A tryptophan on a loop was the most distinctive residue of the site, which otherwise consisted largely of valines and serines, edged with asparagines and a few charged side chains. The target was a DUF4097 domain-containing protein from Acidobacteriota, and the binder was a 91-residue minibinder. All structures and binding effects here were computed, not measured.

Target sequence: MNLVNGNLGLEGVNGEVRVSCVNGRLSARKLGGRAELSTVNGKLEASLDRLASPVEVSSVNASVLLTLPSDAKADLEASTVSGSISNDFGIRVSKHRWVGNDLNGELGGGGPSVRVSNVNGRIEIRHANDNRPLSPAKSLNRDKDDDDDTI

Starting binder: SDSDSDDEDEMAEELKEAMEKAIKNDVQRMMNQPGFNLNDPEDLKALKETIQAIKDLFEEIMEKMGLPPEKFEEFEKEFERTVAEAFGLSS

Computed backbone of the complex, before any changes:
């Protein structure tokens, strides 16, 4: 499903989801299946009830907020060109002098691939406040530039 | 209207404009950072990788939107030349 202009909201989708919005805000809540979500100039907010299938989320010029189940099991990757990355799970964010930021880690010992990309916008990855125990996180950053991450 | 191709053309044009804007903004931001130097091969490589990452993401977005691959290939060739010339990158 594609929109050039206009906001789009989805809720409670358990099947496969493929949605792109160029100039509008995208809100996708309570997802349960494979998801591919993109914006260009609009904010992207996505939340998952279950993480059992791969999820890809992308923006270019606007912020991305991804909310995962607190007990999620995932292989988590995030990258930006110039935007910041933050997360609630405690995975280390590598910051590079000229080339952007990246995060690479495992939640709950690993699971489906979760990949989040942005160019100029922020990436924010949060756990849900769902009364479940928080998944342990393991940072997997193996970049050759890890020794530049002194801050 | 009939024309699914008119809707595809408008969507493709909006994506092209957004991609060009994103690359220009990012390149300008990098070139304005203290210590960034286009004569440094590592800095030039980082700039080229930045441009390529943006193009790759837009290619994925266009594919998800169902635009024909030939339209992206045409945009990519024209866009690479235009961006390289605008930012002083030779190819």
């Amino acid at each position: 499903m594609n929109l050039v202009n206009g906001n789009l909201g989805l809720e409670g989708v358990n099947g496969e989801v493929r949605v792109s919005c160029v100039n509008g805000r995208l809100s996708a809540r309570k997802l349960g299946g494979r998801a591919e979500l993109s914006t260009v100039n609009g904010k992207l907010e996505a939340s998952l009830d279950r993480l059992a299938s791969p999820v890809e989320v992308s923006s270019v010029n606007a912020s991305v907020l991804l909310t995962l189940p607190s007990d999620a099991k995932a292989d988590l990757e995030a990258s930006t060109v110039s935007g910041s990355i933050s997360n609630d799970f405690g995975i280390r964010v590598s910051k590079h002098r000229w080339v952007g930021n990246d995060l690479n880690g495992e939640l709950g010992g690993g699971g489906p691939s979760v990949r989040v990309s942005n160019v100029n916008g922020r990436i924010e990855i949060r756990h849900a406040n769902d009364n479940r125990p928080l998944s342990p996180a393991k940072s997997l950053n193996r970049d050759k530039d890890d020794d530049d991450d002194t801050i | 209207s009939d024309s699914d191709s008119d809707d595809e053309d408008e969507m493709a044009e909006e994506l092209k404009e957004a991609m060009e804007k994103a690359i220009k903004n990012d390149v300008q931001r990098m070139m304005n950072q203290p210590g960034f130097n286009l004569n440094d091969p590592e800095d030039l490589k980082a700039l080229k990788e930045t441009i390529q990452a943006i193009k790759d993401l837009f290619e994925e977005i266009m594919e998800k939107m169902g635009l024909p691959p030939e339209k992206f290939e045409e945009f990519e060739k024209e866009f690479e030349r235009t961006v390289a010339e605008a930012f002083g990158l030779s190819s």

The binder began with two helices laid across the site and the loop between them against the target's tryptophan, W98.

Trial 1. The P34E and E49Q replacements were predicted to leave affinity about the same, and neither was kept. Binder loop position 34 only grazed target W98 as either residue. In helix 2, E49 had no steady partner and Q49 merely brushed target V99, so both positions appeared peripheral.

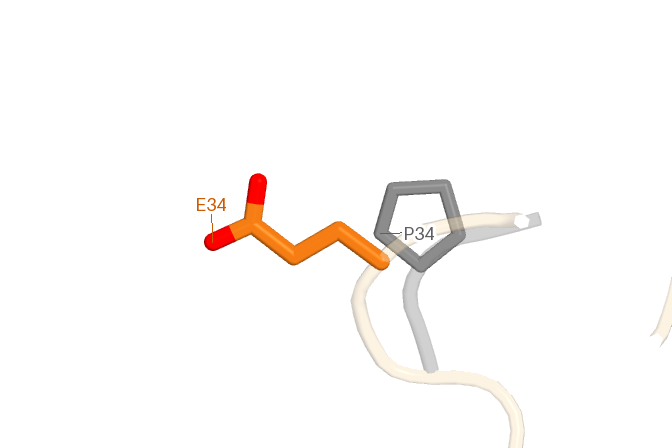
P34E, with the old side chain gray and the new one orange; target residues, blue in the close-ups, are too distant to appear here. Dashes in these pictures mark polar contacts in a single prediction; the text follows the consensus of the predictions, so the two can differ.

Trial 2. With K64I, predicted affinity was raised, and the variant became the running best. In helix 2, the lysine had formed a salt bridge with target E56, whereas the isoleucine packed against target E36. An exposed salt bridge competes with water, so a compact nonpolar side chain lying on the strand may have been worth more. Binder M30 and T50 also gained contact with target V99.

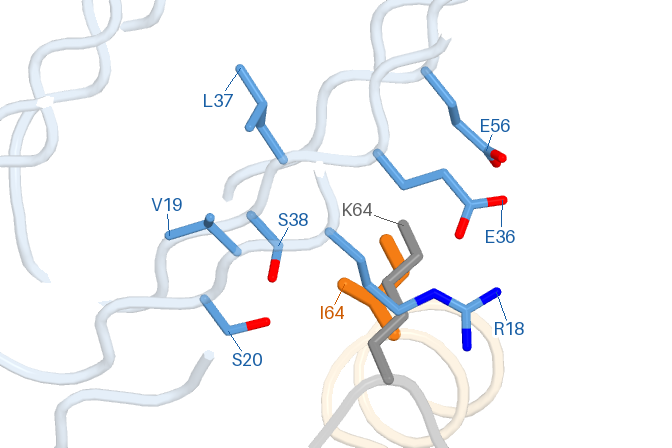
K64I beside target E36, L37, S38 and E56.

Trial 3. For N25S with L57Y, modelled binding deteriorated sharply, and the pair was dropped. Binder L57 had rested on target N118 and V119. The tyrosine kept both, reached S117 and hydrogen-bonded to S79 and the N118 backbone, while binder position 25 stayed marginal. However, binder M30 and T50 lost target V99. The bulky ring may have made its contacts at the expense of the wider fit, though its effect was not separated from that of N25S.

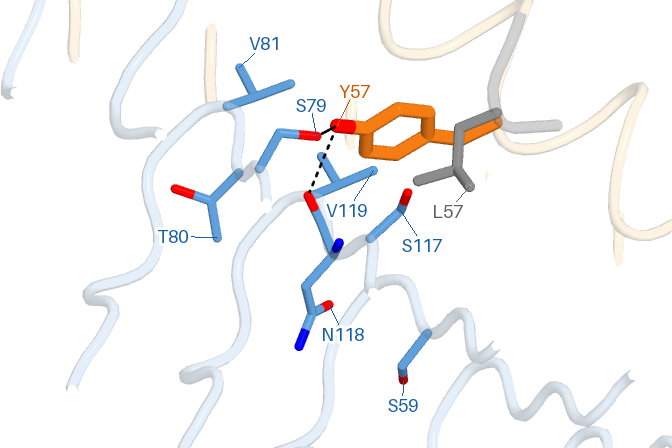
L57Y among target S79, S117, N118 and V119.

Trial 4. Carrying A22L, the binder was impaired in predicted binding, so the running best stood. The alanine in helix 1 had lain just within reach of target V119 and N120. Leucine packed against V119, but the hydrogen bond from binder D26 to target S82 disappeared, suggesting that the added bulk disturbed the next helical turn.

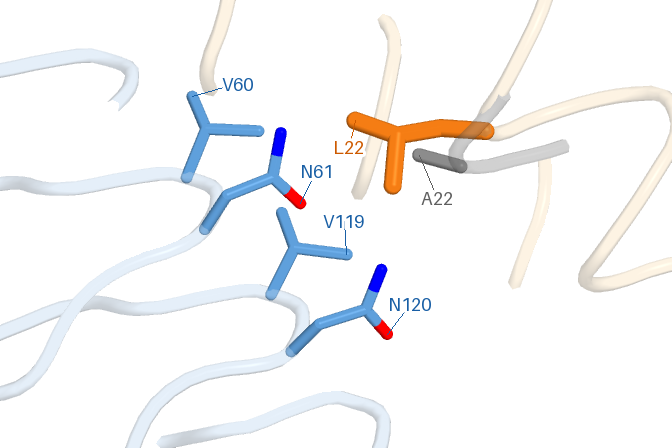
A22L near target V60, N61, V119 and N120.

Trial 5. The affinity of the Q33M and F58T variant was estimated to be higher than that of the running best, and both replacements were carried forward. In the binder's loop, methionine gave up the glutamine's hydrogen bond to the backbone of target W98 but still packed against that residue, a pairing that suits a flexible, sulfur-bearing side chain. In helix 2, T58 lost the phenylalanine's contact with target V60, while binder M19 settled onto V60 and V119, perhaps using the vacated space. Either replacement could have supplied the gain.

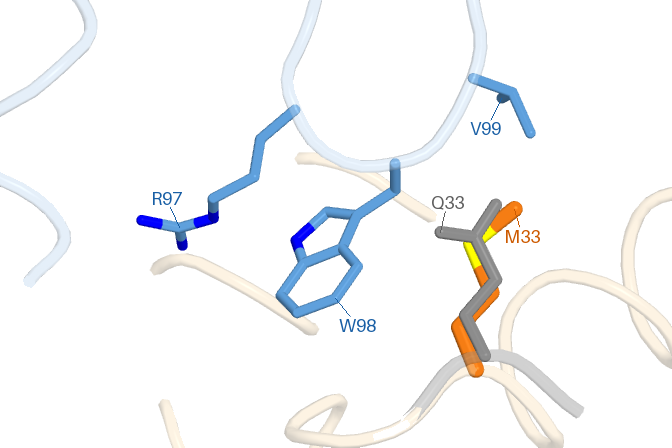
Q33M beside target R97, W98 and V99.

Trial 6. The M33A and P34F replacements severely compromised predicted affinity and were discarded. The binder adopted a different pose. Both positions left target W98: A33 lay against target V19, and F34 lay against E16, V17 and R18, with backbone hydrogen bonds to M1 and R18. These contacts apparently could not make up for losing the original arrangement.

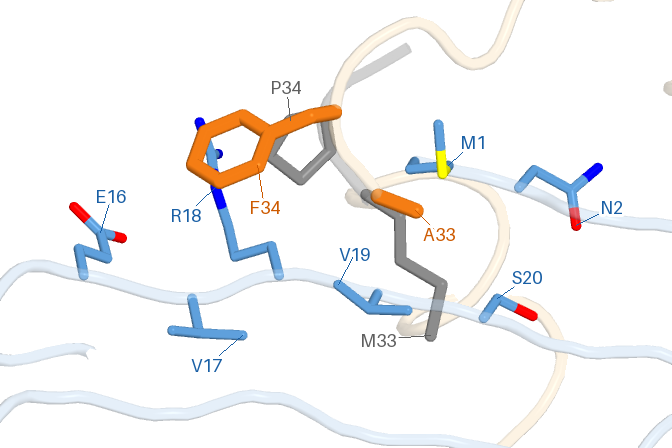
M33A and P34F near target E16, V17, R18 and V19, with the old binder laid onto the variant's pose.

Trial 7. With M33L and D40E, computed affinity was greatly lowered, and the running best was retained. Binder L33 still packed against target W98, and loop position 40 had no lasting contact before or after. Elsewhere, binder M11 lost target V22 and binder T50 lost target V99. Branched leucine may have seated the loop less well than methionine, but an effect of D40E could not be excluded.

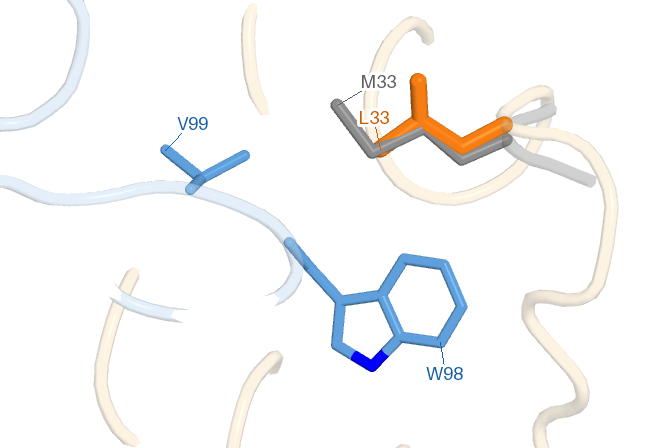
M33L beside target W98 and V99.

Trial 8. For T50Q, predicted binding deteriorated, so threonine stayed. This helix 2 residue had packed against target V99. Glutamine preserved that contact, reached V81 and hydrogen-bonded to the V99 backbone, but binder D43 lost its hydrogen bond to target W98. That loss, or the cost of taking a long polar side chain out of water, may have outweighed the additions.

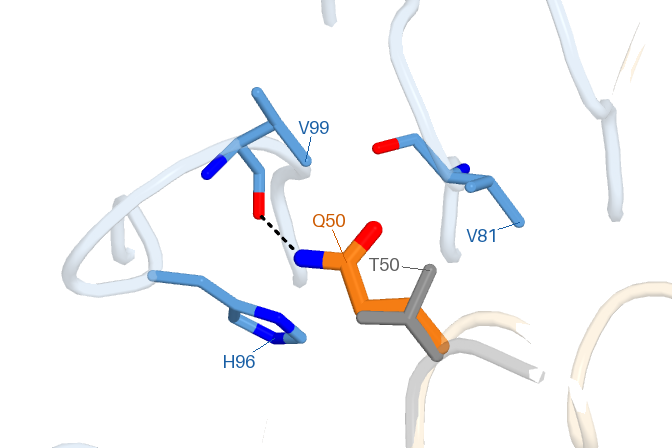
T50Q among target V81, H96 and V99.

Trial 9. Carrying E42Y, the binder was heavily impaired in modelled binding, and the replacement was dropped. Neither side chain at this helix 2 position held a steady contact with the target. Binder M19 lost target V119, but the contacts did not explain so large a decline.

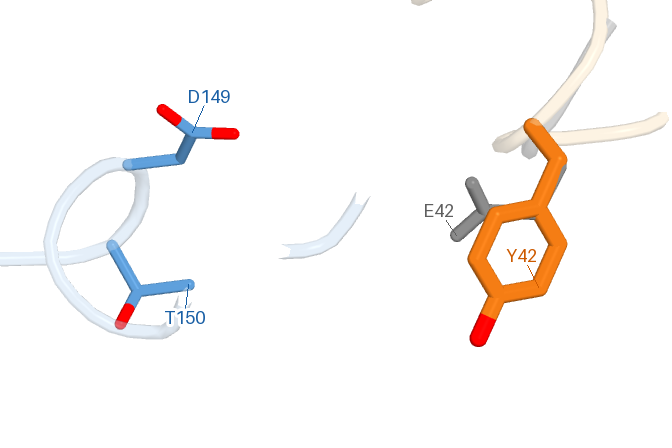
E42Y with target D149 and T150.

Trial 10. The I64A variant's affinity was estimated to be far lower than that of the running best, so isoleucine remained. Binder I64 had covered target E36, L37 and S38, whereas alanine only skimmed that surface. Binder M65 gained target S20, apparently without compensating. This lone replacement suggested that the benefit of K64I had come from the isoleucine's packing, beyond simply removing the lysine.

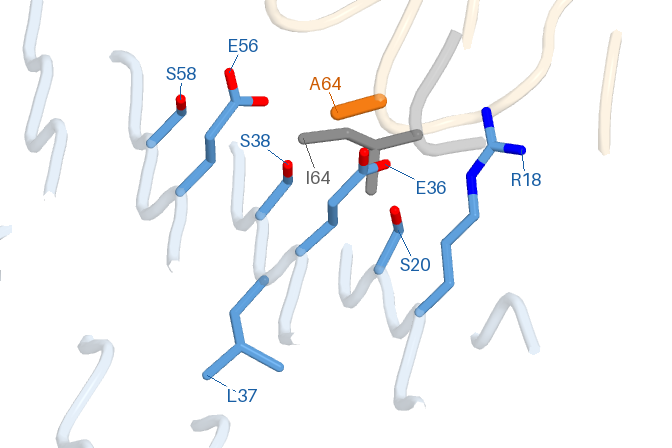
I64A facing target R18, S20, E36, L37 and S38.

Trial 11. The A22S and L57T replacements boosted predicted affinity and gave a new running best. Binder S22 turned the alanine's faint contact with target N120 into a hydrogen bond. Binder L57 had by then been resting on target S117 and N118; T57 lay on S117 and V119, and binder I61 gained target S59. Binder M19 lost both its valine contacts. Small hydroxyl-bearing side chains seemed to fit where leucine at 22 and tyrosine at 57 had not, although the credit could not be divided.

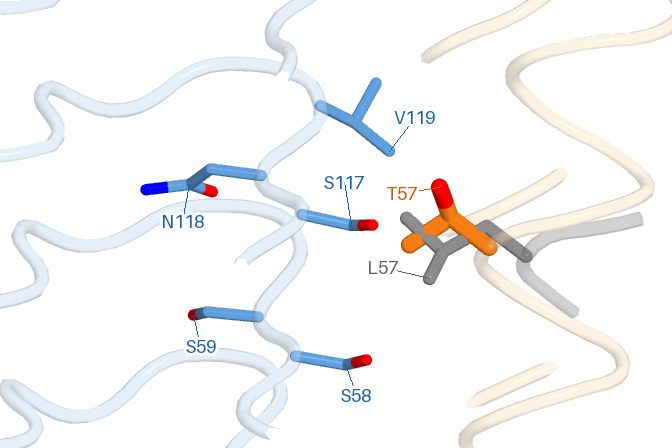
L57T near target S59, S117, N118 and V119.

Trial 12. With D26Y and M30L, expected affinity was steeply lowered, and neither was kept. In helix 1, D26 had hydrogen-bonded to target S82, and M30 had packed against target W98 and V99. The variant could not be placed reliably on the target, so its contacts were unknown. Disrupting either interaction was a plausible cause.

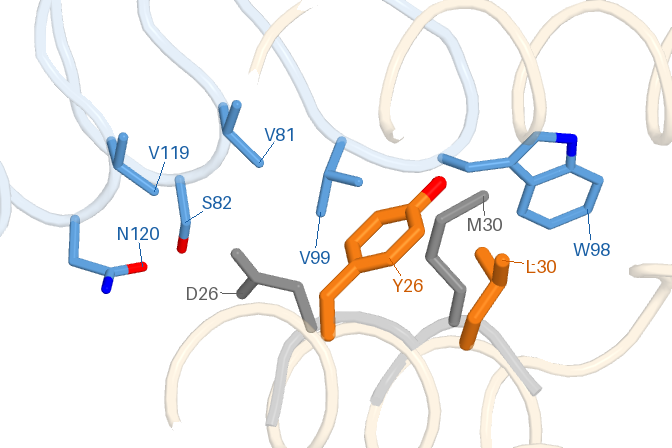
D26Y and M30L with target S82, W98 and V99.

Trial 13. For E63R, computed binding persisted essentially unchanged, and the running best stood. Both side chains at this helix 2 position only brushed target R18, which probably explained why reversing the charge mattered so little.

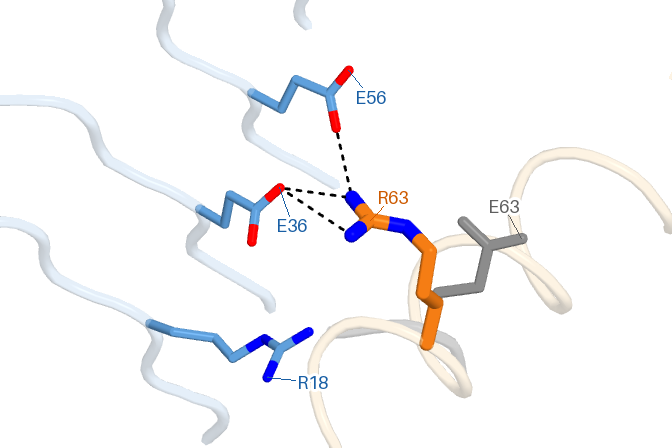
E63R near target R18, E36 and E56.

Trial 14. Carrying A53K, the binder was about unchanged in predicted binding, and the replacement was not adopted. The alanine in helix 2 had scarcely reached target V81. Lysine packed against it and formed a salt bridge with target D102, gains perhaps offset by the cost of restraining and desolvating a flexible charged side chain.

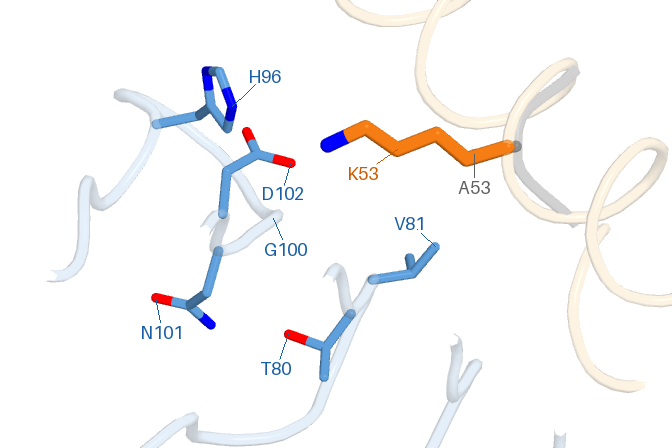
A53K beside target V81 and D102.

Trial 15. The affinity of the F36H and E63N variant was estimated to be lower than that of the running best, and it was set aside. Binder loop position 36 still packed against target W98, and position 63 still grazed target R18. Binder M19 regained its valine contacts and binder D43 formed a salt bridge with target R97, while binder I61 lost target S59. Since position 63 had tolerated arginine, the more polar ring at 36 seemed the likelier cause, but it was not tested alone.

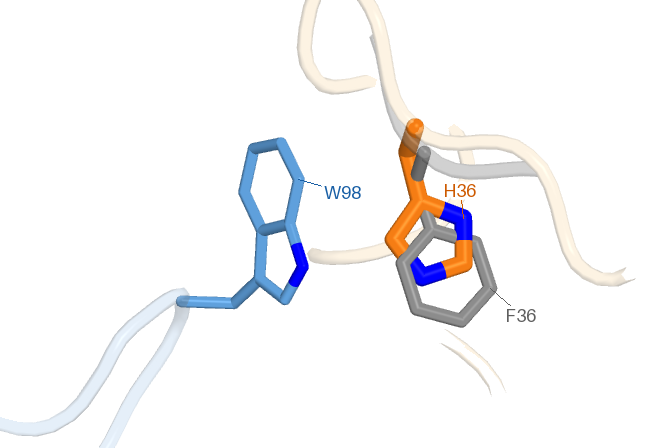
F36H beside target W98.

The best design overall came from trial 11. It carried A22S, Q33M, L57T, F58T and K64I, had a confidently modelled interface, and was predicted to bind far better than the starting binder.

Final binder: SDSDSDDEDEMAEELKEAMEKSIKNDVQRMMNMPGFNLNDPEDLKALKETIQAIKDTTEEIMEIMGLPPEKFEEFEKEFERTVAEAFGLSS

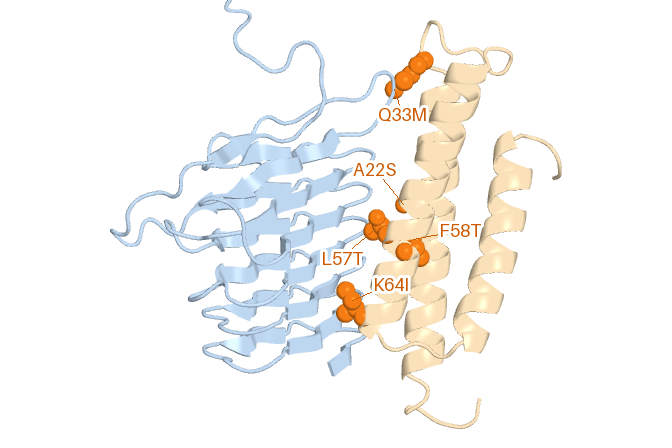
The whole final complex, with the target pale blue, the binder pale orange and the side chains that differ from the start as orange spheres.

For this target, the predictions favored nonpolar packing around W98 by binder M30, M33 and F36, with a hydrogen bond from D43 and with T50 against target V99. Along helix 2, they favored compact branched side chains: I54 and T57 at target V119, I61 over the target's serines and, most clearly, I64 on the strand from E36 to S38. Helix 1 paired nonpolar M11 and L15 with target valines and supplied hydrogen bonds from E14 to target N23, S22 to target N120, and D26 and R29 to target S82. Support for S22, M33, T57 and T58 came only from paired replacements.

The predictions disfavored shrinking binder position 64 to alanine, enlarging 22 to leucine or 50 to glutamine and, for unclear reasons, tyrosine at 42. Paired trials also cautioned against tyrosine at 26 or 57 and against replacing M30, M33 or F36. Added hydrogen bonds and salt bridges did not reliably raise predicted affinity, so each had to be weighed against the fit of the whole interface.